The starting design is a nanobody modelled against a YlxR family protein from Arthrobacter, which it meets with all three CDR loops and part of its framework. Structures and effects on binding alike are computed predictions, not measurements.

Target: MRTCVGCRKRDDQAVLLRLVRDNPDGSNAVVIDDRRRLSGRGAWLHPTPACLEQALKRGAFNRAFRGQVDSREVEDRLHTLKEASLRSHPKETVPPESGSEN

Starting nanobody: DVQLQESGGGLVQAGGSLRLSCAASGSISRFYMMGWWRQAPGKEREFVARILNGGNTLLADSVKGRFTISIDSAENTLALQMNRLKPEDTAVYYCFAYYDGRYWGQGTQVTVSS

Predicted structure:
């Protein structure tokens, strides 16, 4: 069980993204540890746009990694998910939470 | 409402292969994540594999190199290819989807005989 830095709720780490600070060339990038192999301090985030937005609003990545960090990789990953979700629903006559086919 | 239905389970000898499928109601492209969990008799449900929308995968250490998770967009299904099966892989396998909530299938039995 780990705590999501966005919504602050505990969850099974299998459903969370593990984020690590990666700076091999002085970069302050936060990267997604997809294979759970990177060493170092980890932060955990639900793979949803809502939890990302909460984390950004609260400066959660800067707090978790103790400094200003570049979260663009995480934002790009979750923007792709948000874009796919919107494509499924843009003309829907059903609520987004119930599916989106016509 | 999300409905998930597994298929492809059965009895197989150790060293054999099985391919599980999970059909979903509605487009699976809406899910943030899909995956497989399993439960052996007398044990808690345990993680096997998951795939994010976008294709990134994670497998449990116990199945790495033997199992492959994938999505077939044309068939709107999630798949789990299971190779070099061991008796320890015997369990009910559950399809999982994460969207506005968490959705589970009914499960499909996989039995690996020695």
């Amino acid at each position: 069980m780990r705590t999501c830095v966005g919504c602050r709720k505990r969850d099974d780490q299998a459903v969370l993204l593990r984020l690590v600070r990666d700076n091999p060339d002085g970069s302050n990038a936060v990267v997604i540890d997809d294979r759970r192999r990177l060493s170092g301090r980890g932060a955990w985030l639900h793979p949803t746009p809502a939890c990302l937005e909460q984390a950004l609003k609260r400066g959660a990545f800067n707090r978790a990694f103790r400094g200003q960090v570049d979260s663009r990789e995480v934002e790009d990953r979750l923007h792709t998910l948000k874009e796919a979700s919107l494509r499924s629903h843009p003309k829907e006559t059903v609520p987004p939470e119930s599916g989106s086919e016509n | 409402d999300v409905q998930l239905q597994e298929s492809g389970g059965g009895l197989v000898q150790a060293g054999g292969s099985l391919r599980l499928s999970c059909a979903a109601s509605g487009s699976i492209s809406r899910f943030y994540m899909m995956g497989w969990w399993r439960q052996a008799p007398g044990k808690e449900r345990e993680f096997v594999a998951r795939i994010l929308n976008g294709g990134n995968t994670l497998l449990a250490d116990s199945v790495k190199g033997r199992f492959t998770i994938s999505i077939d967009s044309a068939e709107n299904t999630l798949a789990l290819q299971m190779n070099r099966l061991k008796p320890e892989d015997t369990a009910v396998y559950y399809c999982f989807a994460y969207y506005d909530g968490r959705y589970w299938g009914q499960g499909t039995q996989v039995t690996v005989s020695s």

Numbering is sequential along each chain, not by an antibody scheme. Binder M33, W37, F47, F96 and Y98 gather around target A14 and V15. In CDR1, Y32 lies against target T48, P49 and L81. CDR2 reaches the target's D34–R36 loop, and R102 in CDR3 forms a salt bridge with target D11.

## Round 1

Q: What do S27T, L58P and Y103R do, one in each CDR?

A: The design ranks far worse, with no reliable pose. Only L58 had steady contacts, with target R35 and R36. Proline may remove that packing or distort the backbone, but the three effects cannot be separated.

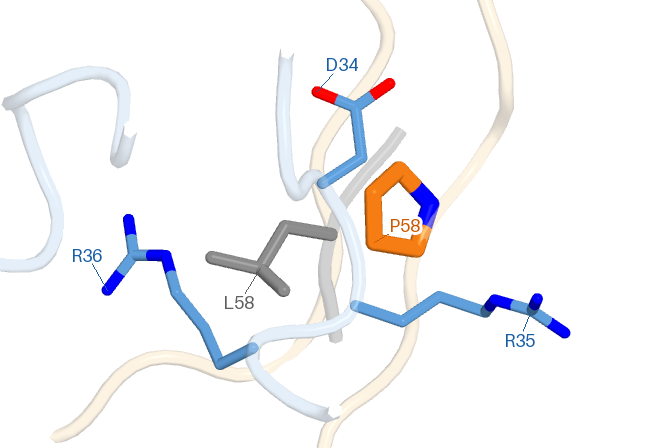
L58P beside target D34, R35 and R36, with the old side chain gray, the new one orange and target residues blue. In every panel, a dashed line is a polar contact in that particular model; a bond that most other predictions lack is treated as absent in the text.

## Round 2

Q: How do L52I and L58I fare in CDR2?

A: Predicted binding is reduced, and the pose is uncertain. The leucines rested on target L17 and on R35 and R36, respectively. Isoleucine branches nearer the backbone and may fit one or both sites less well.

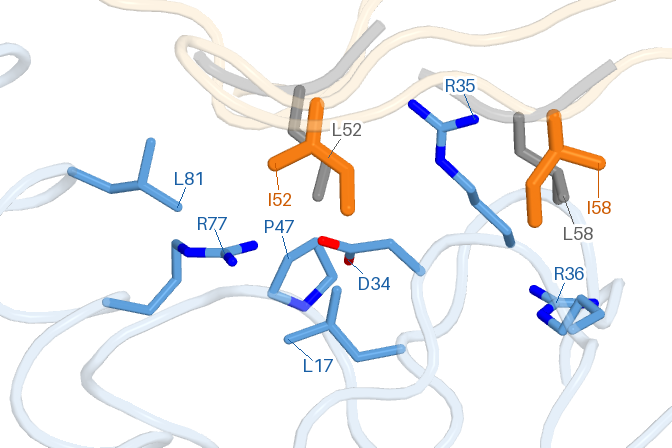
L52I and L58I with target L17 and D34–R36.

## Round 3

Q: What follows from Y98F in CDR3?

A: Predicted binding is essentially unchanged, and the baseline keeps tyrosine. The ring stays on target H46 and P47 while trading V15 for T48, so the hydroxyl seems to matter little.

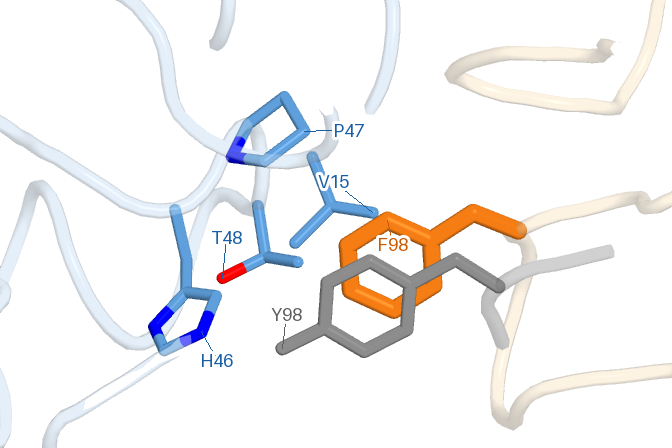
Y98F with target V15 and H46–T48.

## Round 4

Q: What about G26R in CDR1 with Y99D and R102D in CDR3?

A: This is a far poorer predicted binder that cannot be placed confidently. G26 had no steady contact and Y99 only grazed the target. Replacing the partner of target D11 with another acid is a plausible cause.

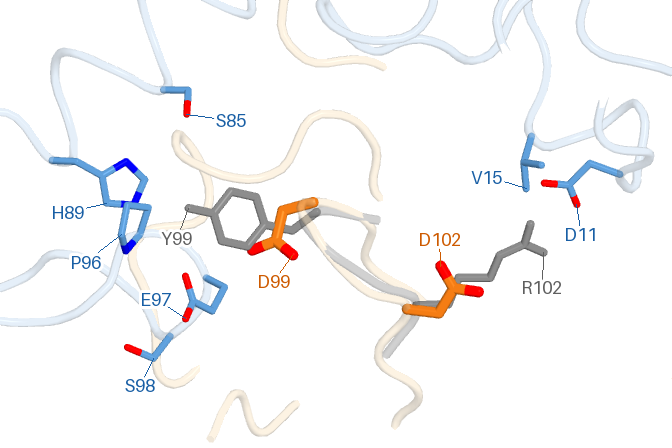
Y99D and R102D, overlaid on the earlier pose, with target D11, S85 and H89.

## Round 5

Q: What does G54N do in CDR2?

A: It ranks better and becomes the baseline. Where glycine had no steady contact, asparagine hydrogen-bonds to target D34, its amide suiting the carboxylate. The pose shifts, and binder N56 gains a hydrogen bond to target R35.

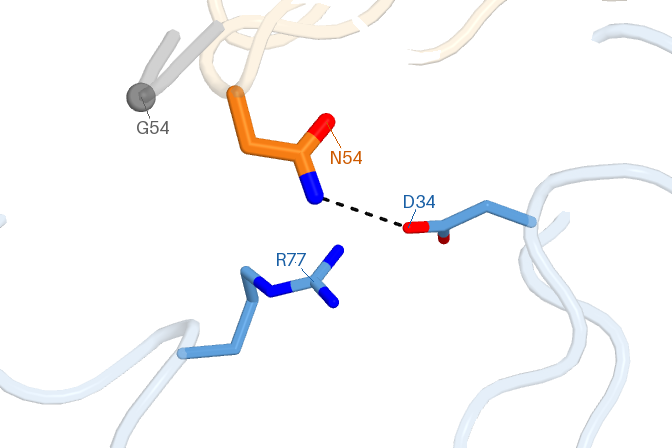
G54N with target D34 and R77.

## Round 6

Q: How do R50W and L52Y in CDR2 fare with R102K?

A: Predicted binding is reduced. W50 trades a hydrogen bond to the target's D34 backbone for packing on A14 and V15. Binder Y52 now bonds to that backbone, and K102 keeps the salt bridge. The bulkier rings may cause the accompanying pose shift, in which binder N56 loses its bond to target R35.

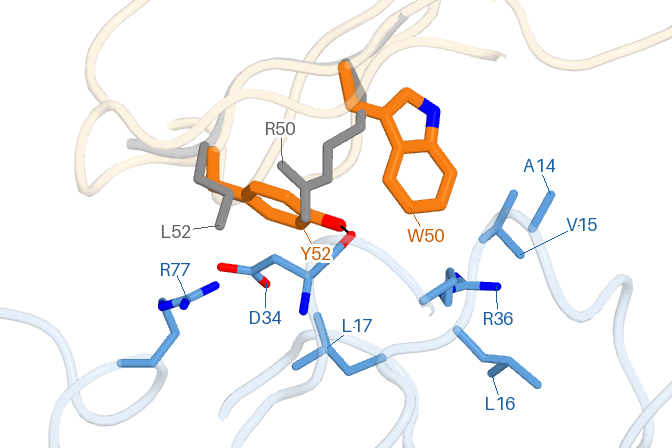
R50W and L52Y in the new pose, with target A14, V15, L17 and D34.

## Round 7

Q: What happens with Y32L in CDR1 and L52T in CDR2?

A: The pair ranks far worse. L32 leaves target T48 and P49 for R77 and L78, while T52 still touches target D34. Binder W37 slips from target A14 to D12. The smaller side chains may seat the nanobody less well.

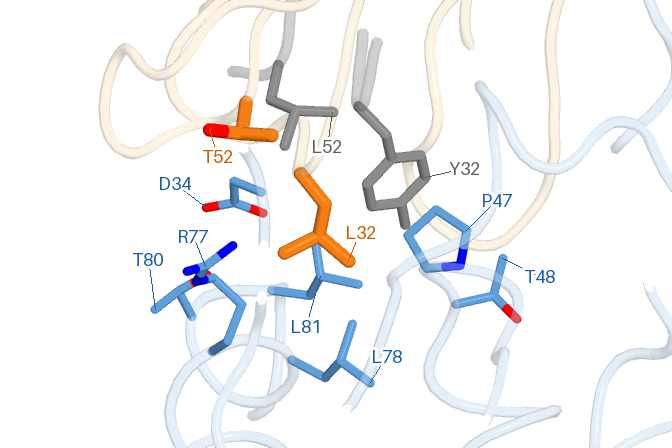
Y32L and L52T with target D34, P47, R77 and L78.

## Round 8

Q: Where do N56D in CDR2 and R102P leave the design?

A: It is a poorer predicted binder. D56 gives up hydrogen bonds to target D34 and R35 and puts a negative charge beside D34. P102 loses the link to target D11. Either change could be responsible.

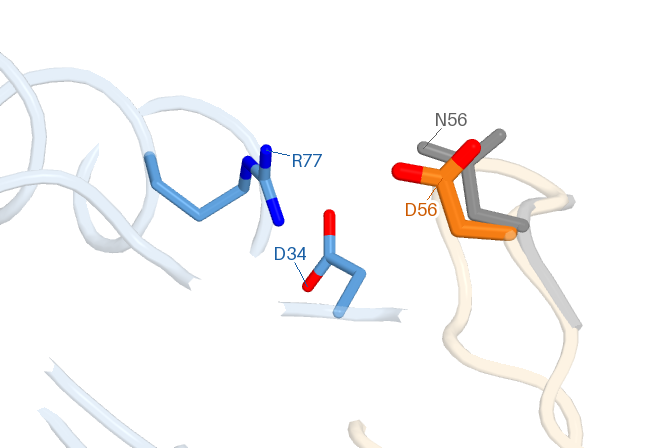
N56D in the new pose, with target D34 and R77.

## Round 9

Q: What comes of Y32F, R50K and D100V, spread across the CDRs?

A: Predicted binding is improved, and all three enter the baseline. In a shifted pose, F32 lies against target L17, P47, R77 and L78. K50 bonds to the backbone of target A14 instead of D34. V100 meets target A84 and S85, where aspartate had no steady partner, so added nonpolar contact may contribute.

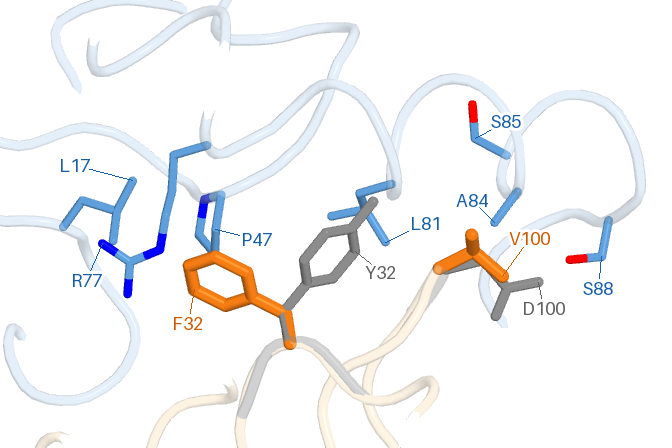
Y32F and D100V in the new pose, with target L17, P47, A84 and S85.

## Round 10

Q: What does the reversal F32Y do alone?

A: It ranks worse. The ring returns to target T48, P49 and L81, leaving L17, R77 and L78. Binder N56 and V100 lose packing on target R35 and A84, respectively. In this background, the predictions prefer the ring without a hydroxyl.

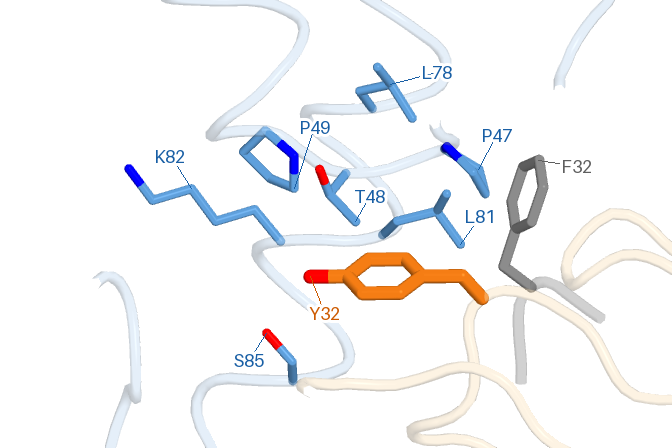
F32Y with target P47–P49 and L81.

## Round 11

Q: How does the design respond to L52H, N54R and R102N?

A: Predicted binding is greatly reduced, and no dependable pose emerges. The changes alter two partners of target D34 and the partner of target D11 at once, so the cause is unresolved.

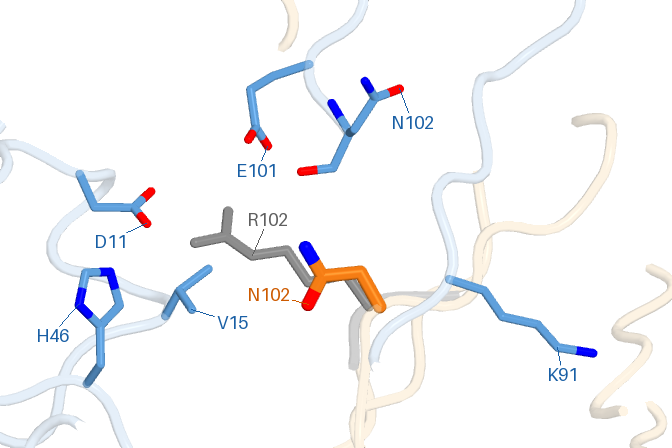
R102N, overlaid on the earlier pose, with target D11, V15 and H46.

## Round 12

Q: What if F32Y comes with Y98F and R102E?

A: The variant ranks far worse, and its placement is uncertain. Earlier, F32Y alone cost less and Y98F was neutral, which suggests repulsion between binder E102 and target D11.

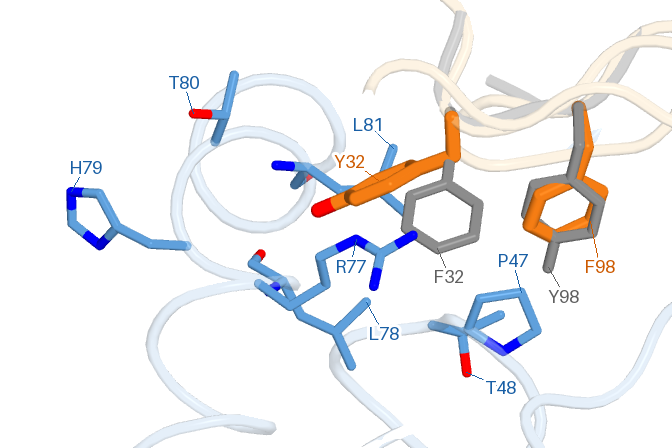
F32Y and Y98F, overlaid on the earlier pose, with target P47, T48 and L78.

## Round 13

Q: What is the effect of R102L alone?

A: It makes a far poorer predicted binder. Leucine touches target V15 and makes a backbone hydrogen bond to target T93, but cannot pair with D11. Binder W37 also loses its bond to target D12 and its packing on V15. Target D11 appears to need a polar partner here.

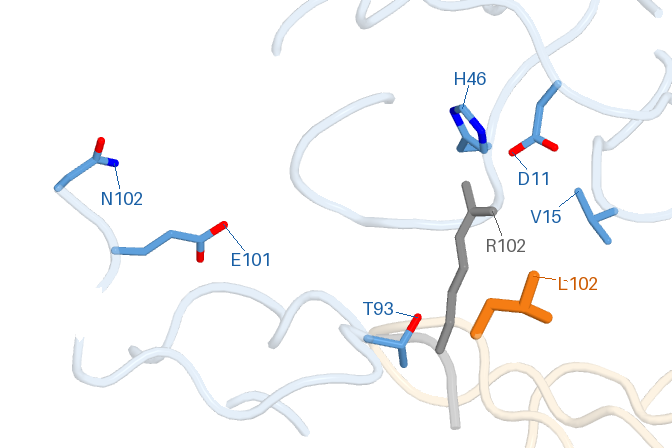
R102L with target D11, V15 and T93.

## Round 14

Q: How does L52T fare with Y99T and Y103N in CDR3?

A: Together they rank worse. T52 only brushes target D34, while T99 and N103 lose the tyrosines' contacts with target A84 and K91. The shorter side chains probably lack the reach.

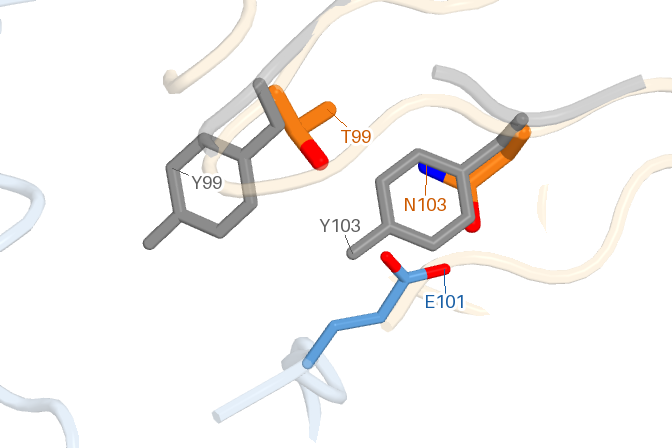
Y99T and Y103N in the new pose, with target E101.

## Round 15

Q: What if F32Y comes with R102Q?

A: The design ranks better, and both changes join the baseline. Q102 replaces the salt bridge with a hydrogen bond to target D11, and its backbone bonds to that of target T93. Y32 covers target P47–P49 and L78, and binder N53 gains a bond to the target's R77 backbone. Only R102Q separates this variant from that of round 10, so glutamine appears to supply the gain.

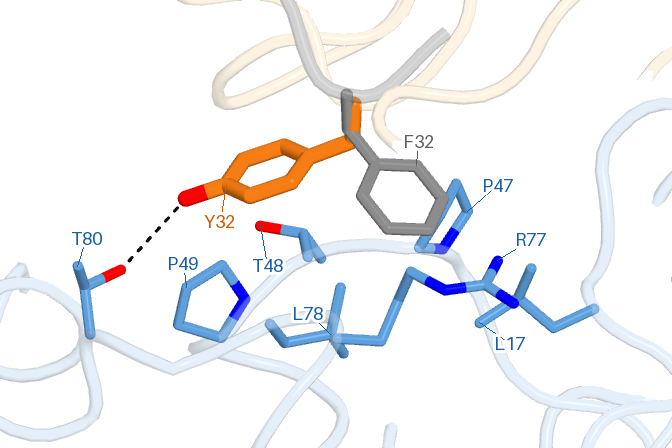
F32Y with target P47–P49 and L78.

## Round 16

Q: What do L58E in CDR2 and V100D in CDR3 do?

A: Predicted binding is sharply reduced. Although glutamate might be expected to suit target R35 and R36, it loses leucine's packing there and forms no salt bridge. D100 gives up valine's contact with target P90. Nonpolar packing may matter more than charge at these sites.

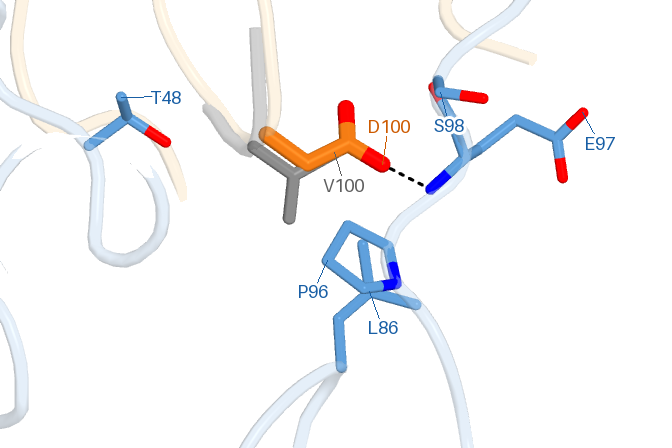
V100D in the new pose, with target T48, L86 and P96.

## Round 17

Q: What results from L52N in CDR2 with V100D and G101E in CDR3?

A: This combination ranks far worse. N52 gains a hydrogen bond to target D34, but D100 again loses target P90, and binder E101 finds no steady partner. Binder Q102 and W37 lose their bonds to target D11 and D12. The added acids may unsettle CDR3, though no change is isolated.

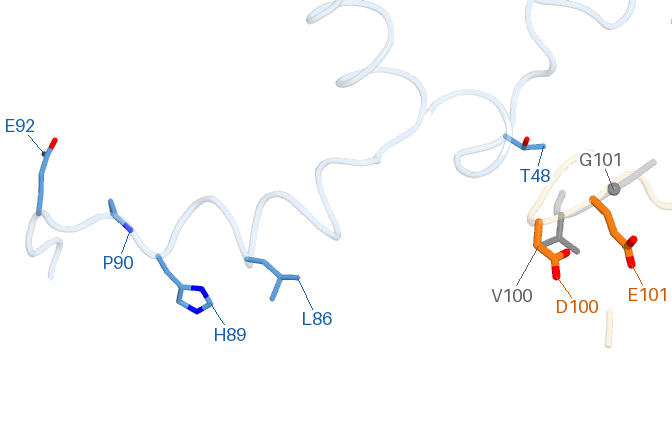
V100D and G101E with target T48, P90 and E92.

## The final design

The best design comes from round 15 and ranks far better than the start, with a confidently predicted interface. It carries R50K, G54N, D100V and R102Q, with position 32 back to tyrosine.

Final nanobody: DVQLQESGGGLVQAGGSLRLSCAASGSISRFYMMGWWRQAPGKEREFVAKILNNGNTLLADSVKGRFTISIDSAENTLALQMNRLKPEDTAVYYCFAYYVGQYWGQGTQVTVSS

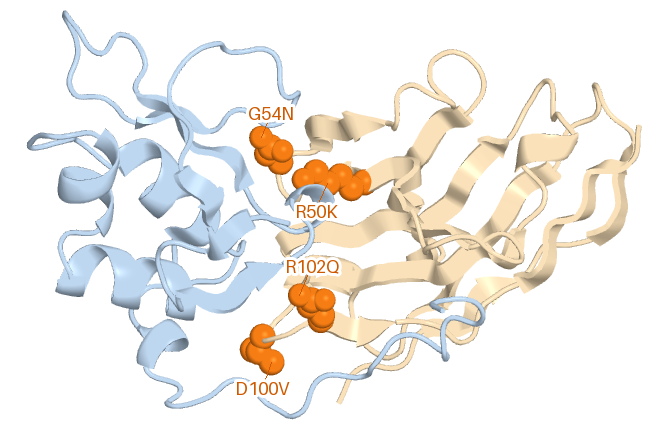
The final complex, with the target pale blue, the binder pale orange and side chains that differ from the start as orange spheres.

## What this target wants

The predictions favor a nonpolar surface around target A14 and V15, supplied by binder M33, W37, F47, F96 and Y98, although only Y98 was varied. They also favor an aromatic ring at binder position 32, against target P47.

At the target's D34–R36 loop, the preferred CDR2 has neutral hydrogen-bonding asparagines at 54 and 56 and leucines at 52 and 58. In CDR3, position 102 does best with a long hydrogen-bond donor for target D11, glutamine or arginine. Binder K50 and V100 belong to the best design, but neither was tested alone.

The predictions argue most directly against leucine at binder position 102. From combined changes, they also discourage acids at 56, 58 and 99–102, proline at 58 or 102, and bulky rings at 50 and 52 together.